# Fitting an antibody to the charged helices of CmtR

How does a binder hold a surface where charged and oily side chains sit side by side? Charges need water or a polar partner, while hydrocarbon is better buried. This mostly helical site on CmtR, a helix-turn-helix transcriptional regulator from Citricoccus, mixes arginines and acidic residues with leucines and valine.

The target sequence: MLTIATRLDVMHRLGRAMADPTRSRILLSLLECPGYPAELARDLGLSRSNVSNHLTCLRDCGIVAVAPEGRRTRYAIADAHLTRALTALVEVTLAVDASAPCMDPGCSVPGCCDAAQAAS

The starting antibody Fv: VH: QVQLVQSGAEVKKPGSSVKVSCKASGYTGIIINMHWVRQAPGQGLEWMGIIYFISGRAYYNQRFKGRVTITADESTSTAYMELSSLRSEDTAVYYCARMHLFLKDFQYWGQGTLVTVSS VL: DIVMTQTPLSLSVTPGQPASISCRSSQSLVDKYGLTFLHWYLQKPGQSPQLLIYKASLRASGVPDRFSGSGSGTDFTLKISRVEAEDVGVYYCMQSLQYPPTFGQGTKLEIK

Predicted starting complex, target first:
């Protein structure tokens, strides 16, 4: 049975999903177009079982929707507002105080501390 | 079927400006970005810049800083590239192209727009 | 900017024979996750570039299996096992690890 998550719950679910680098890369791929587990696994350099586990997590969180397509399973971002929000998020750049160190030594966000500031 | 359709060829005098359009169609989702790449006759490919449709932010190859302006109209799925203070070495075919957000390849290219700069 | 260097700049090949094109980058094209951002394009005469190989070794949709890509780090190779007449054009490598994306000079392939 599906229910409508509260706005706070949506924020928490999306935050937990995006914290994993693999799930974030899956979401970037699905932002381009609907995807299939085999193609996502190939593009990410991961096993099909690994990708399928992440897709199940995203589906169970309500972030992606699944539909059968012949013998394949098609995944897409579940809500158009989420698609637009993630698209806008990709375009974010972070301005930093040059006199303060970056507090996230593992920062991999495109455009973070990057002079080019082009997001991908 | 995704298509990028560009405006037609132009002949310009040195010192003038040119504005090339690129209209995207056939997307099942939201158009996200558009890149511009040029190719002088008999030469290679040179990246000029990118526009993001929602924010309207553009980023440029430093070689063109101050002469190129890239804009977009999300409602028509159309990007524009304007190059000012034209010189003869700006004679080139100008392409729009879409880069995949994660894979970072250029999956789709416009047909190209020849801009000829001659006195 | 990452400099991309292709060799040879031109090839003349008898139909049915193999061809090999080299691309070298001025720095590694591997990101912190181990993914390689090197792509190959073919520009046929009078046409826009078209994607052949992405991520160094993956064939784009519709690309025949006689095309293969290999390499890692800074040295990459595109191979055509048996050249056909439709393969004529200019081949470009491109890096997209860093902005600006940069292309090799191109390798013109002609049929003898």
């Amino acid at each position: 049975m599906l229910t409508i998550a509260t706005r706070l719950d949506v924020m928490h679910r999306l935050g937990r999903a995006m914290a994993d680098p693999t799930r974030s890369r899956i979401l970037l791929s699905l932002l381009e177009c609907p995807g299939y587990p085999a193609e996502l696994a190939r593009d990410l350099g991961l096993s099909r079982s690994n990708v399928s586990n992440h897709l199940t997590c995203l589906r169970d969180c309500g972030i992606v929707a699944v539909a059968p397509e012949g013998r394949r399973t098609r995944y897409a971002i579940a809500d158009a507002h989420l698609t637009r929000a993630l698209t806008a998020l990709v375009e974010v750049t972070l301005a930093v105080d040059a006199s303060a160190p970056c507090m996230d030594p593992g920062c991999s966000v495109p455009g973070c501390c990057d002079a080019a500031q082009a997001a991908s | 079927q995704v298509q990028l359709v560009q405006s037609g060829a132009e002949v310009k005098k040195p010192g003038s400006s040119v504005k090339v359009s690129c209209k995207a169609s056939g997307y099942t989702g939201i158009i996200i970005n558009m890149h511009w790449v040029r190719q002088a006759p008999g030469q290679g490919l040179e990246w000029m810049g990118i526009i993001y449709f929602i924010s309207g932010r553009a980023y440029y190859n430093q070689r063109f800083k101050g002469r190129v302006t890239i804009t977009a109209d999300e409602s028509t799925s159309t990007a524009y590239m304007e190059l000012s203070s034209l010189r003869s070495e700006d004679t080139a075919v100008y392409y729009c192209a879409r880069m995949h957000l994660f894979l970072k390849d250029f999956q789709y290219w416009g047909q190209g727009t020849l801009v000829t700069v001659s006195s | 900017d990452i400099v991309m260097t292709q060799t040879p700049l031109s090839l003349s090949v008898t139909p049915g024979q193999p061809a090999s094109i080299s691309c070298r980058s001025s720095q590694s094209l591997v990101d912190k996750y181990g993914l390689t951002f090197l792509h190959w394009y073919l520009q046929k005469p009078g046409q826009s570039p078209q994607l052949l190989i992405y991520k160094a070794s993956l064939r784009a949709s519709g690309v025949p299996d006689r095309f293969s890509g290999s390499g890692s780090g800074t040295d990459f190779t595109l191979k055509i096992s048996r050249v056909e007449a439709e393969d004529v054009g200019v081949y470009y490598c491109m890096q997209s690890l860093q902005y600006p994306p940069t292309f090799g000079q191109g390798t013109k392939l002609e049929i003898k």

All structures here are computed, and each effect on binding is a model's judgment of the interface rather than a measurement. Binder residues are marked VH or VL, and numbering runs sequentially along each chain. Each candidate is built from, and compared with, the best design so far, the incumbent.

## 1. VL L35->M

Hypothetically, would VL L35->M make this antibody worse at binding CmtR, or better?

Prediction: Neither. VL L35 only grazes target R25 and L44, and methionine makes no lasting contact, so there seems to be little at stake. The starting design remains the incumbent.

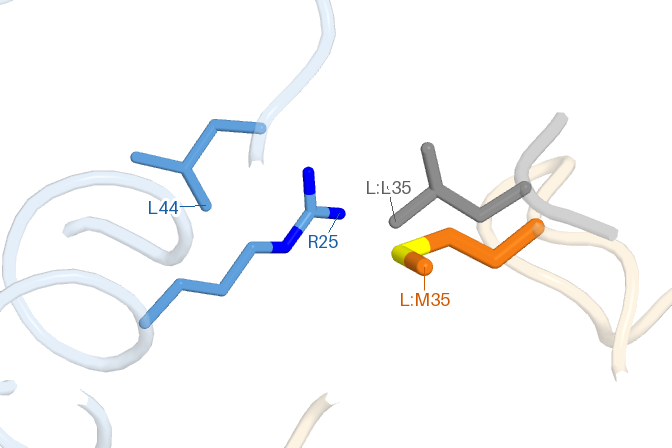
VL L35->M near target R25 and L44, with the old side chain gray, the new one orange and target residues blue. Throughout, dashed lines are the polar contacts of just the one model drawn; the text follows the consensus of the predictions, so the two can differ.

## 2. VL Y33->E / VL Y54->Q

If we make VL Y33->E / VL Y54->Q, do we lose affinity?

Prediction: Yes, affinity falls. In the incumbent, VL Y33 rests against target P21, and VL Y54 hydrogen-bonds to target R42 and D43. The candidate cannot be placed reliably. Glutamate lacks an aromatic face for proline, and glutamine lacks tyrosine's reach, so either swap could be responsible. Both are dropped.

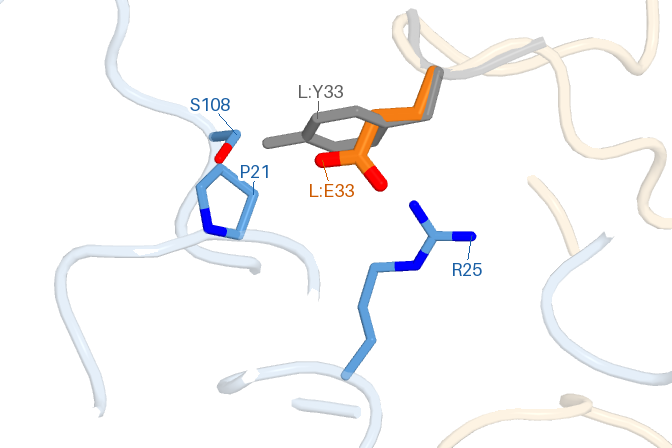
VL Y33->E, overlaid on the earlier design's pose, with target P21 and R25.

## 3. VL Y99->F

Is binding preserved in the VL Y99->F variant?

Prediction: Yes, essentially preserved. VL Y99, in CDR-L3, brushes the target's tail at A118, A119 and S120. Phenylalanine loses that faint contact, suggesting that neither it nor the hydroxyl matters much. The incumbent stays.

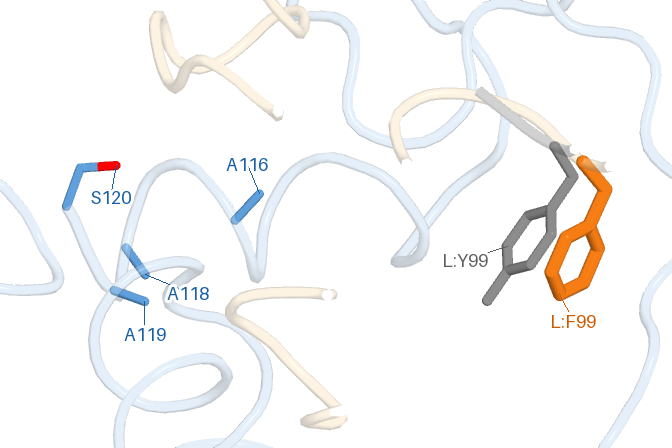
VL Y99->F near target A118, A119 and S120.

## 4. VH Y52->F / VH R57->N / VH H100->R

Could VH Y52->F / VH R57->N / VH H100->R cost the binder some of its grip?

Prediction: No, the grip stays about as before. Either ring at VH 52 lies against target E91, and either residue at VH 100 against target E32. VH 57 trades a hydrogen bond to target T93 for one to E91. The exchange looks even, and none of it is kept.

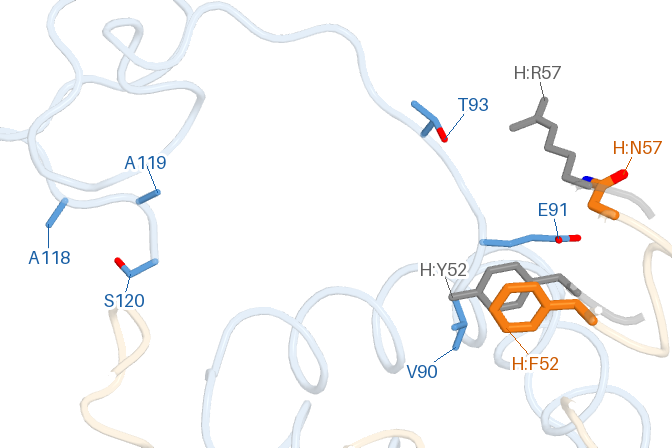
VH Y52->F / VH R57->N near target V90, E91 and T93.

## 5. VH Y52->L / VH L101->G

Does VH Y52->L / VH L101->G rate as positive, negative or null for affinity?

Prediction: Strongly negative, most likely. VH L101, in CDR-H3, nestles against target L31, E32 and V90, with a backbone hydrogen bond to E32. Glycine removes the side chain and may loosen the loop, while VH 52 loses the ring that meets target E91. No dependable pose emerges, and the two effects cannot be separated. The incumbent stands.

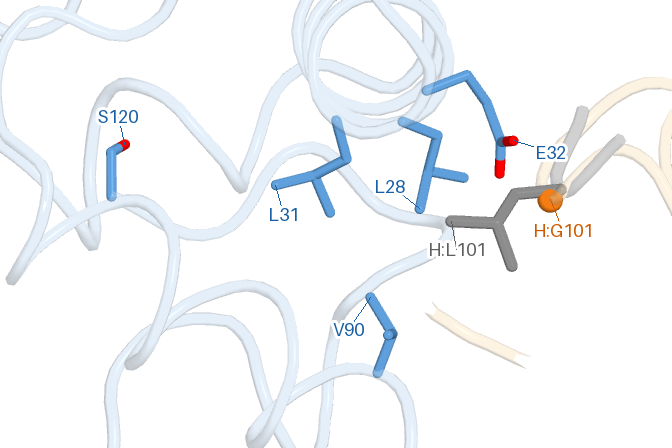
VH L101->G with target L28, L31, E32 and V90.

## 6. VH S55->R / VH L101->V / VH K104->L

Is binding better after VH S55->R / VH L101->V / VH K104->L, or not?

Prediction: It is far worse. In the incumbent, VH S55 hydrogen-bonds to target E91, and VH K104 has no regular partner. The new pose is uncertain, but arginine may crowd the serine's spot, and valine may be too short to span target L31 and V90. All three swaps are discarded.

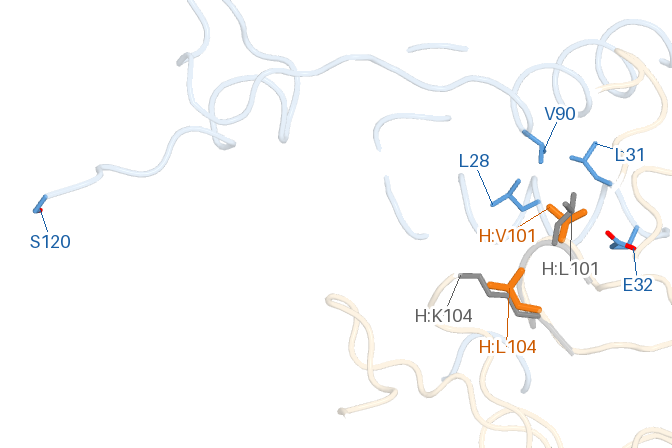
VH L101->V / VH K104->L with target L28, L31, E32 and V90.

## 7. VH I50->L / VH L101->F

Would VH I50->L / VH L101->F make binding worse, or better?

Prediction: Worse. VH I50 makes no sustained target contact, so suspicion falls on the ring at VH 101, which may fit poorly by target L31 and V90. With no trustworthy pose and a second swap present, that remains an inference. The incumbent is unchanged.

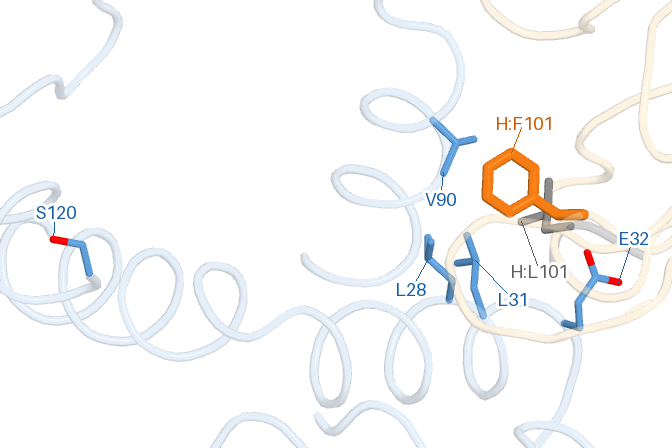
VH L101->F with target L28, L31, E32 and V90.

## 8. VH Y52->F / VH R98->K / VH F102->N

If we make VH Y52->F / VH R98->K / VH F102->N, do we lose affinity?

Prediction: No, we gain it. VH 52 still meets target E91, and lysine at VH 98 preserves the salt bridge to target E32. The visible change is at VH 102. Phenylalanine leans on target R25 and L44, whereas asparagine sits against R25 and L28 and hydrogen-bonds to S29 and the R25 backbone. Those bonds may help, but no swap is tested alone. All three enter the new incumbent.

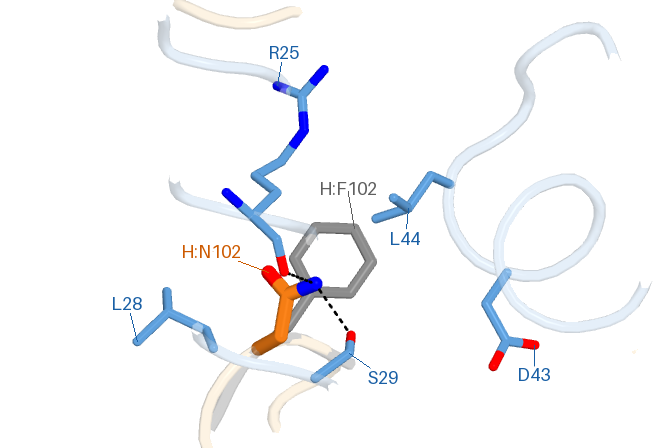
VH F102->N among target R25, L28, S29 and L44.

## 9. VH F52->Y / VL L35->M

Is binding preserved with VH F52->Y / VL L35->M?

Prediction: Preserved and improved. Before and after, VH 52 touches target E91 and VL 35 touches target R25, so the contacts do not explain the gain. VL 35 now engages R25 more than in candidate 1, which might suit flexible methionine, but the restored tyrosine could equally matter. Both swaps carry forward.

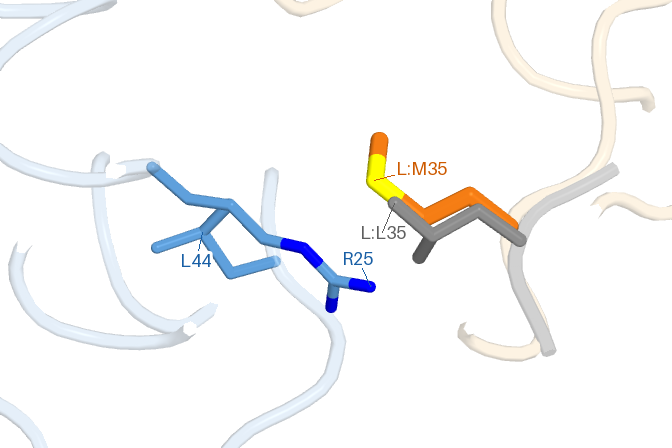
VL L35->M beside target R25 and L44.

## 10. VH I30->F / VH S55->R / VH R57->N

Could VH I30->F / VH S55->R / VH R57->N cost the binder some grip?

Prediction: Yes, the grip loosens. VH 30 shifts from target R84 to T83, and VH 57 loses its glancing contact with target T93. VH 55 still hydrogen-bonds to target E91, but only through bonds involving backbone, with no salt bridge despite the opposite charges. Packing also disappears between VH I54 and target A88, and between VL Y54 and target D43. The bulkier residues may be nudging the binder out of place. The incumbent holds.

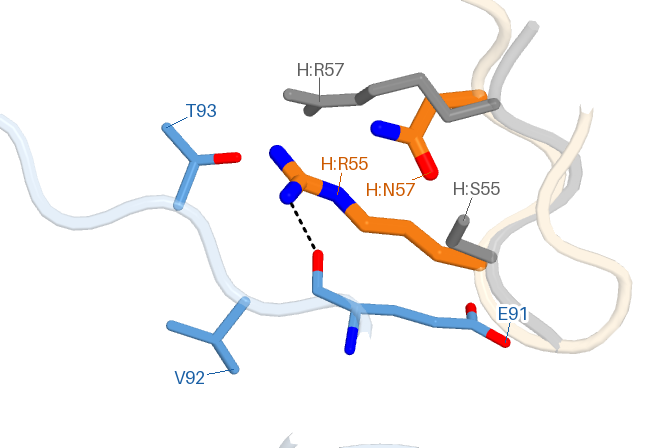
VH S55->R / VH R57->N near target E91, V92 and T93.

## 11. VL Y54->D / VL K55->F

Is VL Y54->D / VL K55->F positive, negative or null for affinity?

Prediction: Negative, most likely. VL Y54 gives up its hydrogen bonds to target R42 and D43, and VL K55 its bond to the D43 backbone. Aspartate is short and may be repelled by D43, while phenylalanine's ring cannot donate such a bond and only skims target R25 and D43. VL Y33 and VL L58 also slip off target R25 and R42 respectively, although VH L101 picks up target L28. Neither swap is kept.

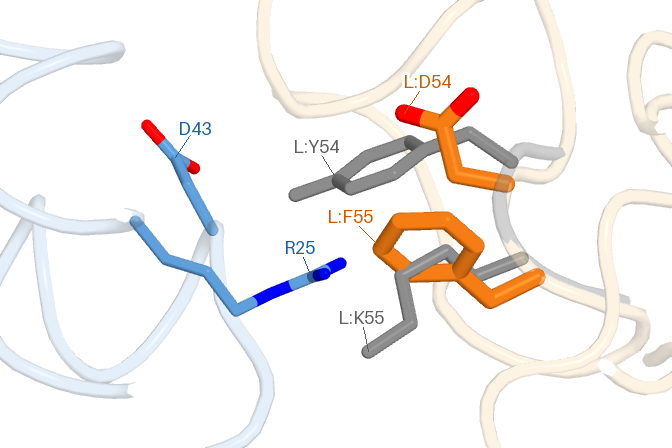
VL Y54->D / VL K55->F near target R25 and D43, with the old binder overlaid on the new pose.

## 12. VH N102->L

Is binding better after VH N102->L, or not?

Prediction: Better, yes. Leucine surrenders asparagine's hydrogen bonds and its contact with target L28, settling against target R25 and L44. Burying hydrocarbon there may be worth more than polar bonds that compete with water. The original phenylalanine touches the same residues, but is never compared directly with leucine. This candidate becomes the incumbent.

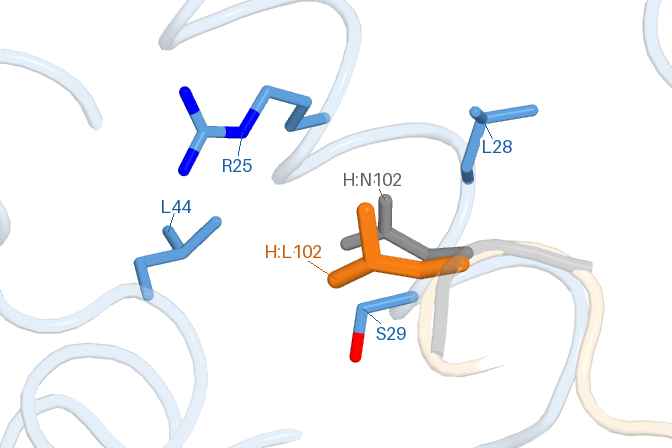
VH N102->L among target R25, L28, S29 and L44.

## 13. VH R57->K

Hypothetically, would VH R57->K make binding worse, or better?

Prediction: Neither. Both side chains are long and positive, and both merely graze target T93, as befits a position at the rim. The arginine stays.

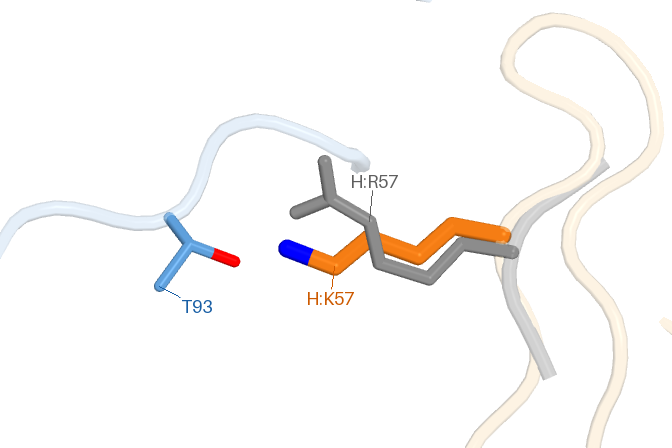
VH R57->K beside target T93.

## 14. VH I54->S / VH K98->R / VH D105->K

If we make VH I54->S / VH K98->R / VH D105->K, do we lose affinity?

Prediction: No, affinity is roughly kept. VH 98 retains its salt bridge to target E32, and VH 105 has no stable contact either way. Serine at VH 54 loses isoleucine's packing against target R84, T87 and A88 and its backbone hydrogen bond to E91. VH E74 loses its salt bridge to target R84, and VH L101 its packing against target E32 and V90, while VH I30 gains target T83. The contacts do not explain why this costs so little. The incumbent remains.

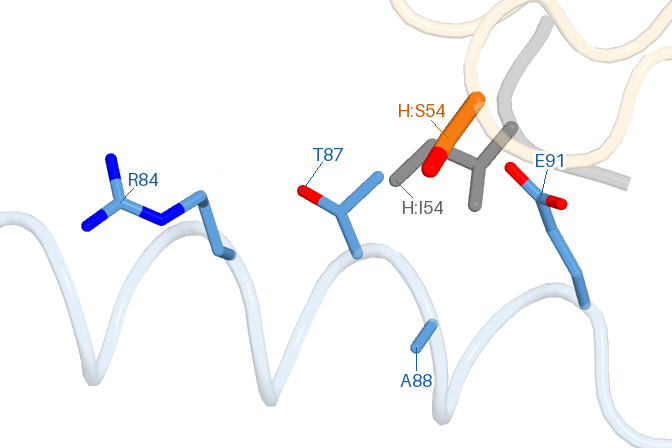
VH I54->S near target R84, T87, A88 and E91.

## What CmtR wants from a binder

Candidate 12 is the overall best, differing from the start by VH R98->K / VH F102->L / VL L35->M. It is predicted to bind far better than the start, with moderate confidence in the modelled interface.

Its sequence: VH: QVQLVQSGAEVKKPGSSVKVSCKASGYTGIIINMHWVRQAPGQGLEWMGIIYFISGRAYYNQRFKGRVTITADESTSTAYMELSSLRSEDTAVYYCAKMHLLLKDFQYWGQGTLVTVSS VL: DIVMTQTPLSLSVTPGQPASISCRSSQSLVDKYGMTFLHWYLQKPGQSPQLLIYKASLRASGVPDRFSGSGSGTDFTLKISRVEAEDVGVYYCMQSLQYPPTFGQGTKLEIK

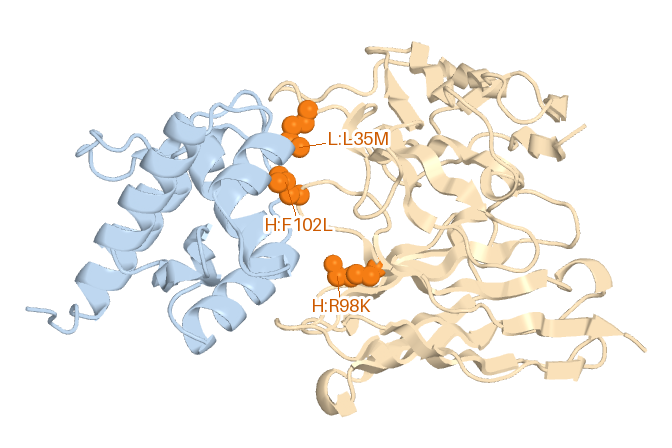
The final complex, with the target pale blue, the binder pale orange and side chains that differ from the start as orange spheres.

The predictions favor a pair of leucines in CDR-H3: VH L101 against target L31 and V90, and VH L102 against target R25 and L44. Around them, the preferred designs offer target E32 a positive charge at VH 98, and target E91 an aromatic ring at VH 52 and a small hydrogen-bonding residue at VH 55. They also keep VL Y33 on target P21, VL M35 on target R25, and the hydrogen-bonding VL Y54 and VL K55 by target D43.

VH 57 and VL 99 look tolerant of conservative swaps. The predictions argue against replacing VH L101 with glycine, valine or phenylalanine, putting arginine at VH 55, or shortening VL Y54 to glutamine or aspartate, though each warning comes from candidates carrying several swaps.